# Tuning an antibody against a serine/threonine protein kinase

Target, a serine/threonine protein kinase (possibly a single domain): MQEEKKKIVDIKELGLSGGDFNLPLLSQLAGKEIVIREIRFGEGKFGKYAVVKLDSGEEYRTTSEVIMKQLEKMQQVLQDSMVKARVKKVRNYYILD

Starting antibody Fv, numbered sequentially along each chain: VH: QVQLQESGAELVRPGASVKLSCKASGYTSTNDAINWVKQRPGQGLEWIGNIFIWTRYINYNQKFKDKATLTVDKSSNTAYIQLSSPTSEDSAVYYCTRKSNSIDYWGQGTTLTVSA VL: DIQLTQSPALMSASPGEKVTMTCSASSSVPHIYWYQQKPRSSPKPWIYLTSNLASGVPARFSGSGSGTSYSLTISSMEAEDAATYYCQQSLLVPLTFGGGTKLELK

Here is the predicted structure of the unmutated complex.
């Protein structure tokens, strides 16, 4: 095992495009409490988005700017902890509460 | 394409610890959960727990927390389940599973037989 | 914990018959997964996110439902559809499966 040498990976093996569009929307969890394990951010043809990974292993995507700002602020906490939150609809927007 | 290859069938005596493996082929760019599922002969499916391959975080079904130990070797892309003090109730097929972009992948299963 | 109850536990259908089986959750979930399992084989992903057919699944299968009530339907039974079907939720840990519906060819 050579922990000091970086592995060379062909870009074709990464599957970088199209996959996130198959993910369900985070808004489908409205009213439900979730446990967030990890987040990642991406940018697609239609702009910026985020992906939330639950402790169950399920992934959900969102384009809500409100939620994405909340996710950015919790990145540090997610390094060592999971975040419990409820997906809540407030008028015309979704938030994590 | 992600494929999951599980270790071969095991025959063990009661009390002899056993470790089953699940090797993922192909590269993945995400910290996916590897799940372990138990199925006794003629019975349904029971979720044992999951382990996240990059961070090694583990969730156990409370029923199995004193029976199963989940680990992963990131360098070989292999997940393991170790069963302590096996009894006849542990005789089952053990599956590993992985979801990637809502696509679900299952290993072929490992049959464990605990002899009387 | 979210418990899934499948009904019926056992059913039979003749070729050409419509088949419907159900999966009830003890609390609301956003979607359900379905698996088909034949004897001596691993479970096969069948329907994901409630209504999407997995690769290779015949178009005669469909899934529907929301909240606590979900179903799998076969529009016209074929002999190869005889199997045990399981539902699963993946919203909350522990992940849970239903007890299964065994579908036999009459």
């Amino acid at each position: 095992m050579q922990e000091e040498k970086k592995k060379i990976v062909d870009i074709k093996e990464l599957g970088l495009s199209g996959g996130d569009f198959n993910l369900p929307l985070l808004s489908q969890l409205a009213g439900k409490e979730i446990v967030i394990r990890e987040i990642r951010f991406g940018e697609g043809k239609f702009g910026k988005y985020a992906v939330v990974k639950l402790d169950s292993g399920e992934e959900y995507r969102t384009t809500s700017e409100v939620i994405m700002k909340q996710l950015e602020k919790m990145q540090q906490v997610l390094q060592d902890s999971m975040v419990k939150a409820r997906v809540k609809k407030v008028r015309n927007y979704y938030i994590l509460d | 394409q992600v494929q999951l290859q599980e270790s071969g069938a095991e025959l063990v005596r009661p009390g002899a610890s056993v470790k089953l493996s699940c090797k993922a082929s192909g590269y993945t760019s995400t910290n996916d959960a590897i799940n372990w599922v138990k199925q006794r002969p003629g019975q349904g499916l029971e979720w044992i727990g999951n382990i996240f391959i990059w961070t090694r975080y583990i969730n156990y079904n409370q029923k199995f927390k004193d029976k199963a130990t989940l680990t992963v070797d990131k360098s070989s892309n292999t997940a393991y389940i170790q069963l302590s003090s096996p009894t006849s109730e542990d005789s089952a097929v053990y599956y590993c599973t992985r979801k990637s972009n809502s696509i679900d992948y299952w290993g072929q299963g490992t049959t464990l037989t605990v002899s009387a | 914990d979210i418990q899934l109850t499948q009904s019926p536990a056992l059913m039979s259908a003749s070729p050409g018959e419509k088949v419907t089986m159900t999966c009830s959750a003890s609390s609301s979930v956003p979607h359900i997964y379905w698996y088909q399992q034949k004897p001596r084989s691993s479970p096969k992903p069948w329907i994901y996110l409630t209504s999407n057919l997995a690769s290779g699944v015949p178009a005669r299968f469909s899934g529907s439902g929301s909240g606590t009530s979900y179903s799998l339907t076969i529009s016209s039974m074929e002999a190869e559809d005889a199997a045990t079907y399981y539902c699963q939720q993946s919203l909350l840990v522990p992940l849970t499966f239903g007890g299964g519906t065994k579908l036999e060819l009459k």

All structures here are predictions, and effects on binding are computed from them rather than measured.

## Heavy CDR-H2 and the target's Asp55 loop

The first design swaps heavy Phe52 to Tyr and heavy Asn101 to Lys. The predicted binding outcome, compared with the starting parent, is a loss.

Heavy Phe52 lies against target Arg37, Lys53, Asp55 and Gly57. Tyrosine adds hydrogen bonds to the backbone there, but leaves Lys53, and heavy Asn50 loses its bond to the target's Asp55 backbone. In CDR-H3, heavy Lys101 pairs with target Asp20 but sits near the like-charged Arg40. Either swap could be responsible.

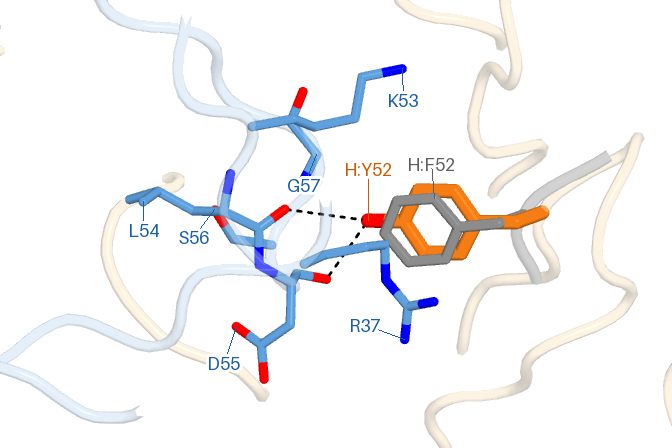
Heavy Phe52 to Tyr near target Arg37 and Lys53 through Gly57, with the old side chain gray, the new one orange and target residues blue. Throughout, dashed lines are the polar contacts of just the one model drawn; the text counts only contacts that most of the models share.

Next come heavy Trp54 to Lys and heavy Asn59 to Ser. Here the swaps raise predicted binding, and this design becomes the parent.

Neither residue at heavy 54 touches the target consistently, and the shorter heavy Ser59 gives up a hydrogen bond to the target's Asp55 backbone. The contacts do not explain the gain.

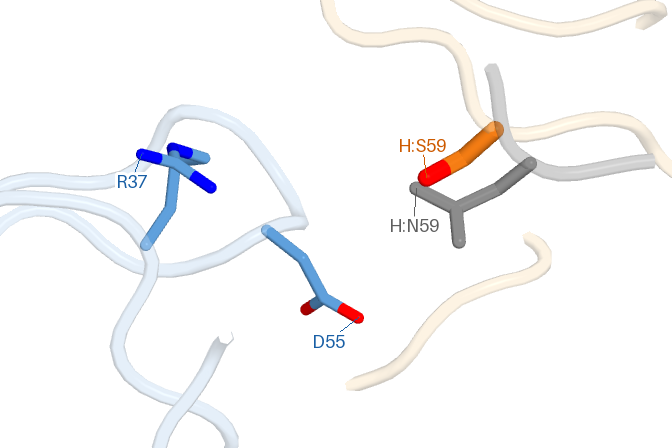
Heavy Asn59 to Ser, with target Arg37 and Asp55.

## The light chain near Lys32, Glu58 and Tyr60

A quick pass on light Leu91 to Ala: it seems to help predicted binding greatly, and it joins the parent.

In CDR-L3, the leucine rested against target Lys32, whereas the alanine makes a backbone hydrogen bond to target Ser56. Light Ser27 now bonds to Lys32, and light Pro30 reaches target Gln28 and Tyr60. Light His31 loses its bond to Tyr60, and light Tyr33 nearly lets go of target Glu58. Removing bulk probably lets the light loops settle into a better fit.

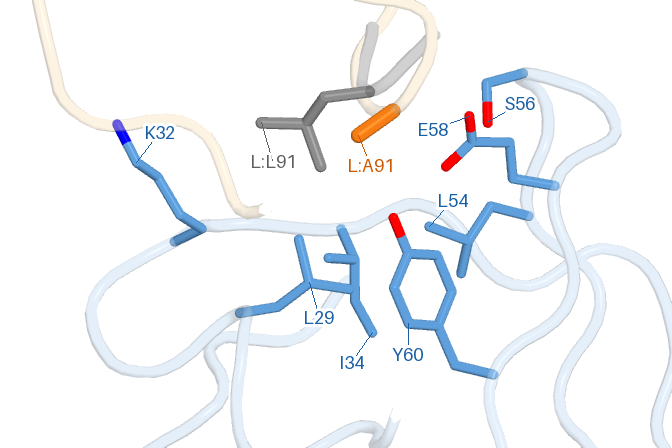
Light Leu91 to Ala, with target Leu29, Lys32, Ile34, Leu54, Ser56, Glu58 and Tyr60.

For light His31 to Lys, the computed outcome against the new parent is a loss.

This CDR-L1 histidine lies against target Pro24 and Tyr60 and hydrogen-bonds to Glu58. Lysine keeps Pro24, forms a salt bridge with Glu58 and bonds to Tyr60, but no longer packs against it. The fit of a compact ring may matter more here than a charge pair.

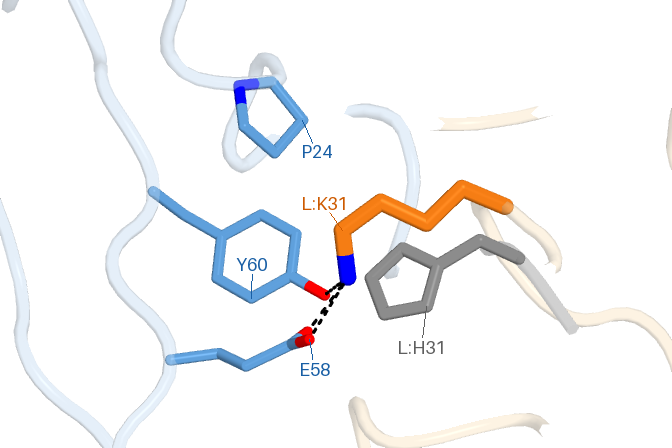
Light His31 to Lys, with target Pro24, Glu58 and Tyr60.

## Across the heavy and light loops

One design combines heavy Phe52 to Leu, heavy Thr55 to Tyr, light Pro30 to Gly and light Tyr33 to Phe. Together they sharply lower predicted binding.

The complex cannot be modelled reliably, so the new contacts are unknown. In the parent, heavy Thr55 and light Tyr33 only graze the target, while heavy Phe52 and light Pro30 press their rings against it. Losing those rings is a plausible cause, especially since glycine also loosens a loop.

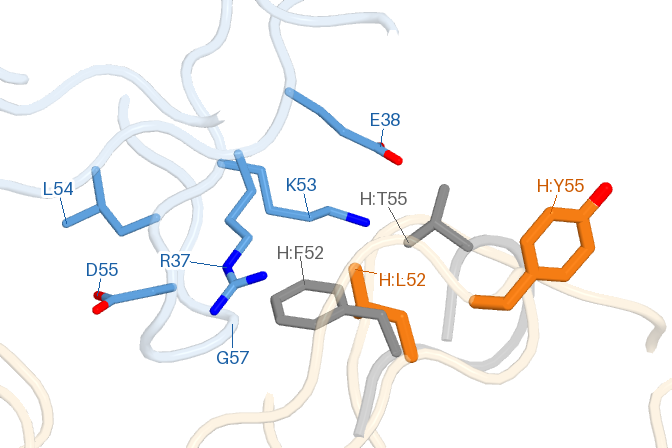
Heavy Phe52 to Leu and Thr55 to Tyr, laid onto the earlier design's pose, with target Arg37, Glu38, Lys53, Leu54, Asp55 and Gly57.

Now take heavy Tyr57 to Lys, light Ser28 to Tyr, light Leu49 to Arg and light Val93 to Gln. This set seems to hurt predicted binding badly.

Again, no trustworthy pose emerges. In the parent, heavy Tyr57 leans on target Arg37, which a lysine might repel, and light Ser28 bonds to target Lys32. Light Leu49 covers target Pro24, and light Val93 covers target Asp55 and Ser56; both become longer and polar. No single swap can be blamed.

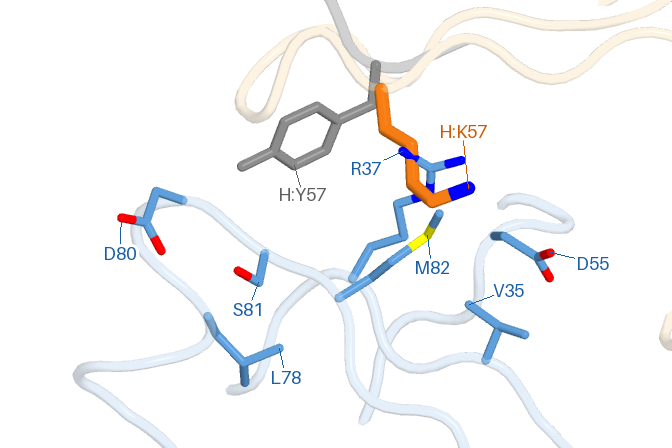
Heavy Tyr57 to Lys, laid onto the earlier design's pose, with target Val35, Arg37, Asp55, Leu78, Asp80, Ser81 and Met82.

The predicted outcome for heavy Ser100 to Val, relative to the parent, is a wash, and the serine stays.

Neither side chain at this CDR-H3 position keeps contact with the target, so the added hydrophobic surface presumably has nothing to cover.

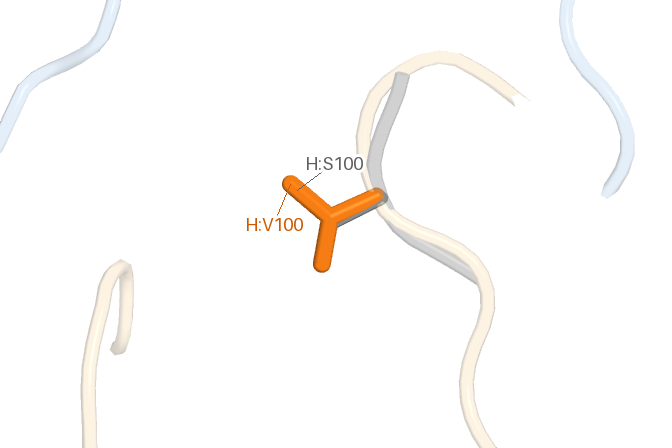
Heavy Ser100 to Val, with the old binder laid onto the new pose and no target residue near enough to draw.

The next design carries heavy Ala33 to Val, heavy Ser102 to Lys, light His31 to Arg and light Leu49 to Val. These swaps lower modelled binding.

Both heavy positions only skim the target, before and after. Light Arg31 keeps target Pro24 but loses Tyr60 and Glu58, and the shorter light Val49 slips off Pro24. Heavy Asn31 also parts from target Glu38. The effects cannot be separated, though arginine, like lysine, fails to reproduce the histidine's packing against Tyr60.

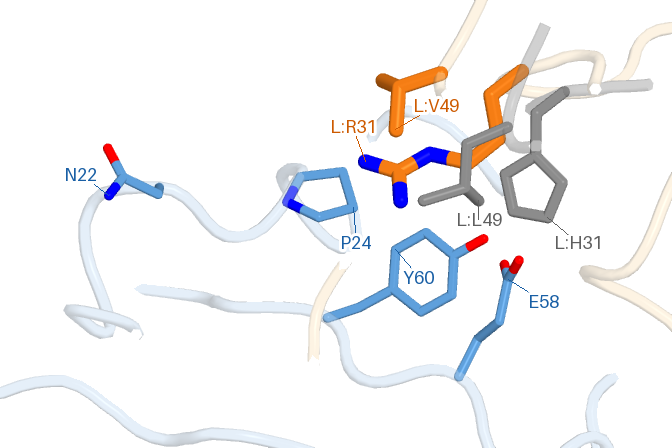
Light His31 to Arg and Leu49 to Val, with target Asn22, Pro24, Glu58 and Tyr60.

Light Ser28 to Asn seems neutral for predicted binding, so the parent stands.

The serine bonds to target Lys32 through both backbone and side chain. Asparagine keeps only the backbone bond, which suggests the side-chain bond is dispensable.

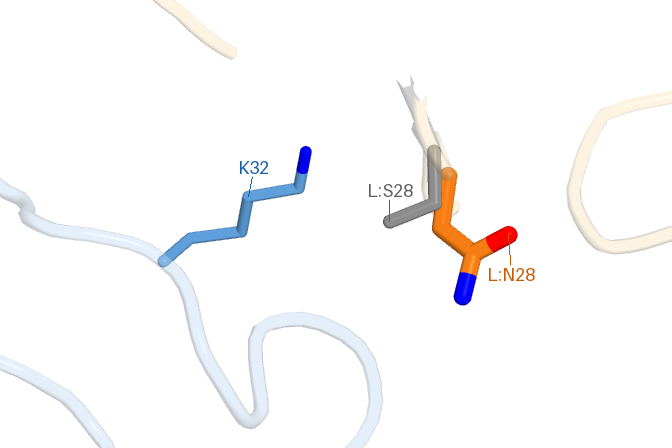
Light Ser28 to Asn, with target Lys32.

## Around the target's Arg37, Glu38 and Lys32

For heavy Phe52 to Ile with light Ser27 to Arg, the computed outcome is a large loss against the parent.

Isoleucine keeps target Arg37 but loses Lys53, Asp55 and Gly57; a branched side chain probably cannot span what the flat ring covers. Light Arg27 drops the serine's bond to target Lys32, perhaps through charge repulsion. New hydrogen bonds from heavy Asn50, heavy Ser59 and light His31 come with weakened contacts to target Glu38, Glu58 and the Tyr60 ring. Either swap may contribute.

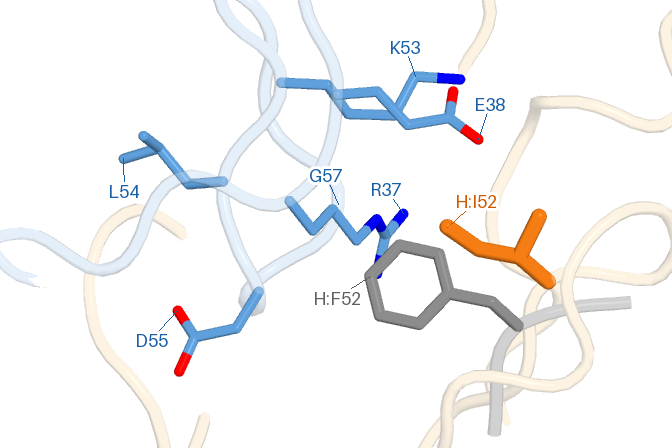
Heavy Phe52 to Ile, with target Arg37, Glu38, Lys53, Leu54, Asp55 and Gly57.

Here heavy Thr55 to Asp keeps predicted binding steady, and the parent is unchanged.

The threonine only brushes target Glu38. Aspartate forms a salt bridge with target Arg37 but also brings its negative charge near Glu38, so attraction and repulsion may cancel.

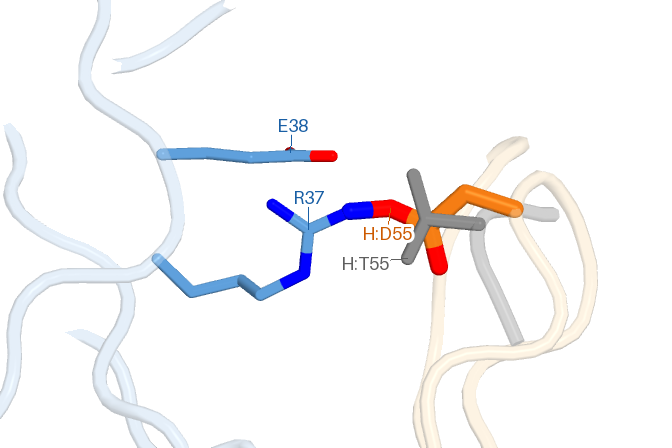
Heavy Thr55 to Asp, with target Arg37 and Glu38.

Pairing heavy Thr55 to Asp with heavy Ser100 to Val seems to leave predicted binding where it is, and neither is kept.

The aspartate again bridges to target Arg37 close to Glu38, while the valine remains clear of the target. The pair behaves as each swap does alone.

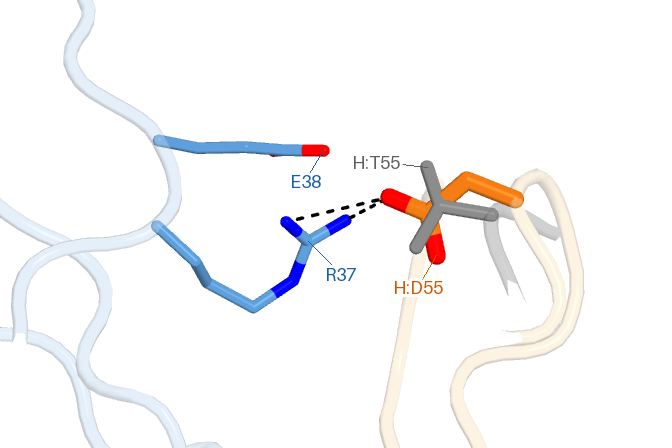
Heavy Thr55 to Asp in the paired design, with target Arg37 and Glu38.

Another design joins heavy Thr55 to Asp, heavy Ile103 to Val, light Ser28 to Asn and light Tyr33 to Lys. Its predicted outcome is a gain over the parent, and all four swaps carry forward.

Light Lys33 forms a salt bridge with target Glu58, which the tyrosine hardly reached, and heavy Lys99 now pairs with Glu58 too. Heavy Asp55 bridges to target Arg37, while heavy Lys54 engages Glu38, possibly easing the earlier repulsion. Light His31 regains its bond to target Tyr60. Light Asn28 keeps the backbone bond to target Lys32, and heavy 103 stays out of contact. Some packing is lost at target Arg37, Glu38 and Lys53.

The heavy 55 and light 28 swaps are neutral alone, which makes light Lys33 an appealing explanation, but no design isolates it.

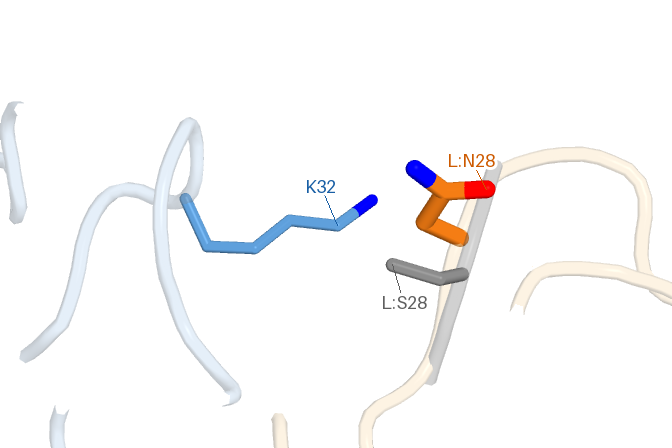
Light Ser28 to Asn in the combined design, with target Lys32.

## Heavy CDR-H1 and CDR-H2 near Glu38 and Asp55

Here heavy Asn50 to Asp and heavy Lys54 to Thr lower computed binding relative to the new parent.

Heavy Asn50 bonds to the target's Asp55 backbone. Aspartate loses that bond, plausibly because it lacks the amide's hydrogen donor. Heavy Thr54 loses the salt bridge to target Glu38. Heavy Asp32 gains one with target Lys53, and heavy Asn31 nestles against Glu38, but these evidently do not compensate.

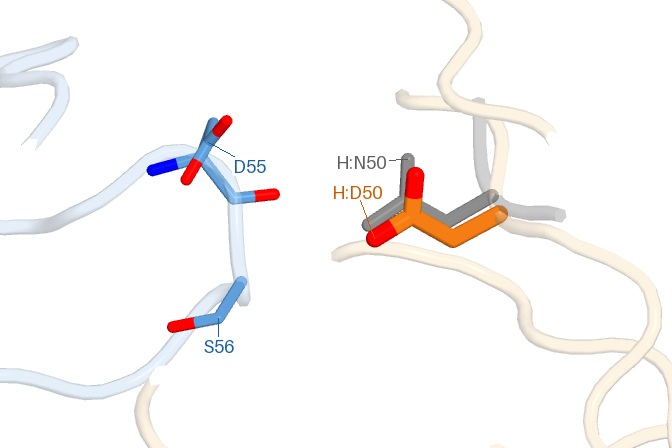
Heavy Asn50 to Asp, with target Asp55 and Ser56.

A quick pass on heavy Asn31 to Ser: it seems neutral for predicted binding, and the asparagine stays.

Serine preserves both the hydrogen bond to target Glu38 and the backbone bond to target Lys53. Heavy Lys54 loses its salt bridge to Glu38 without evident cost, hinting that heavy Asn50 matters more in the previous design.

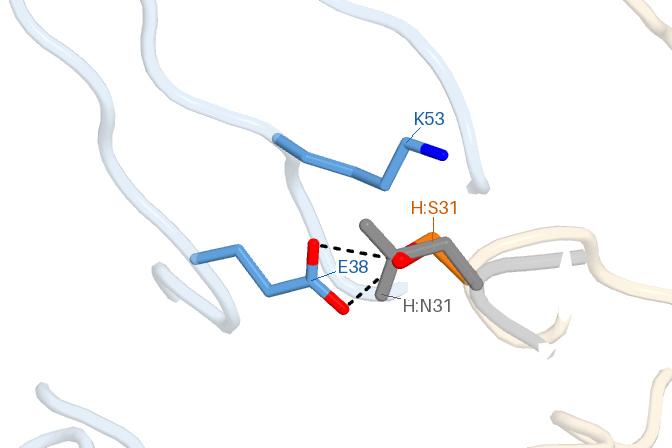
Heavy Asn31 to Ser, with target Glu38 and Lys53.

## What this target wants from a binder

The best design carries heavy Lys54, Asp55, Ser59 and Val103, with light Asn28, Lys33 and Ala91. Its modelled interface is confident, and it is predicted to bind far better than the start.

Its sequence: VH: QVQLQESGAELVRPGASVKLSCKASGYTSTNDAINWVKQRPGQGLEWIGNIFIKDRYISYNQKFKDKATLTVDKSSNTAYIQLSSPTSEDSAVYYCTRKSNSVDYWGQGTTLTVSA VL: DIQLTQSPALMSASPGEKVTMTCSASSNVPHIKWYQQKPRSSPKPWIYLTSNLASGVPARFSGSGSGTSYSLTISSMEAEDAATYYCQQSALVPLTFGGGTKLELK

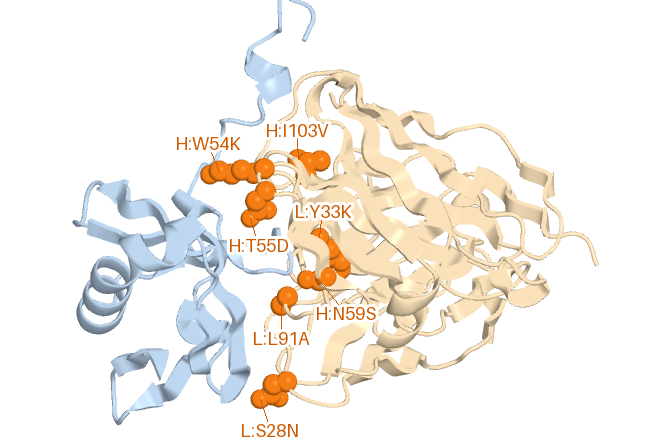
The whole final complex, with the target pale blue, the binder pale orange and side chains that differ from the start as orange spheres.

The predictions favor a close fit around the target's Asp55–Ser56 loop. The clearest lesson is a small side chain at light 91. Nearby, they favor phenylalanine at heavy 52 and an amide at heavy 50, although replacements at both were only tried alongside other swaps.

Over target Pro24, Leu29 and Tyr60, the favored design keeps compact rings at light Pro30 and His31, with hydrophobic light Leu49 beside them. Small polar residues suit light 27 and 28 at target Lys32, and heavy 31 at target Glu38.

Complementary charges are favored as a group: light Lys33 and heavy Lys99 at target Glu58, heavy Asp55 at target Arg37, and heavy Lys54 at target Glu38. A new salt bridge alone does not ensure a predicted gain.

The predictions argue against long, positively charged side chains at light 31, against trading packed rings for smaller or more flexible residues, and against expecting much from a lone swap that never reaches the target.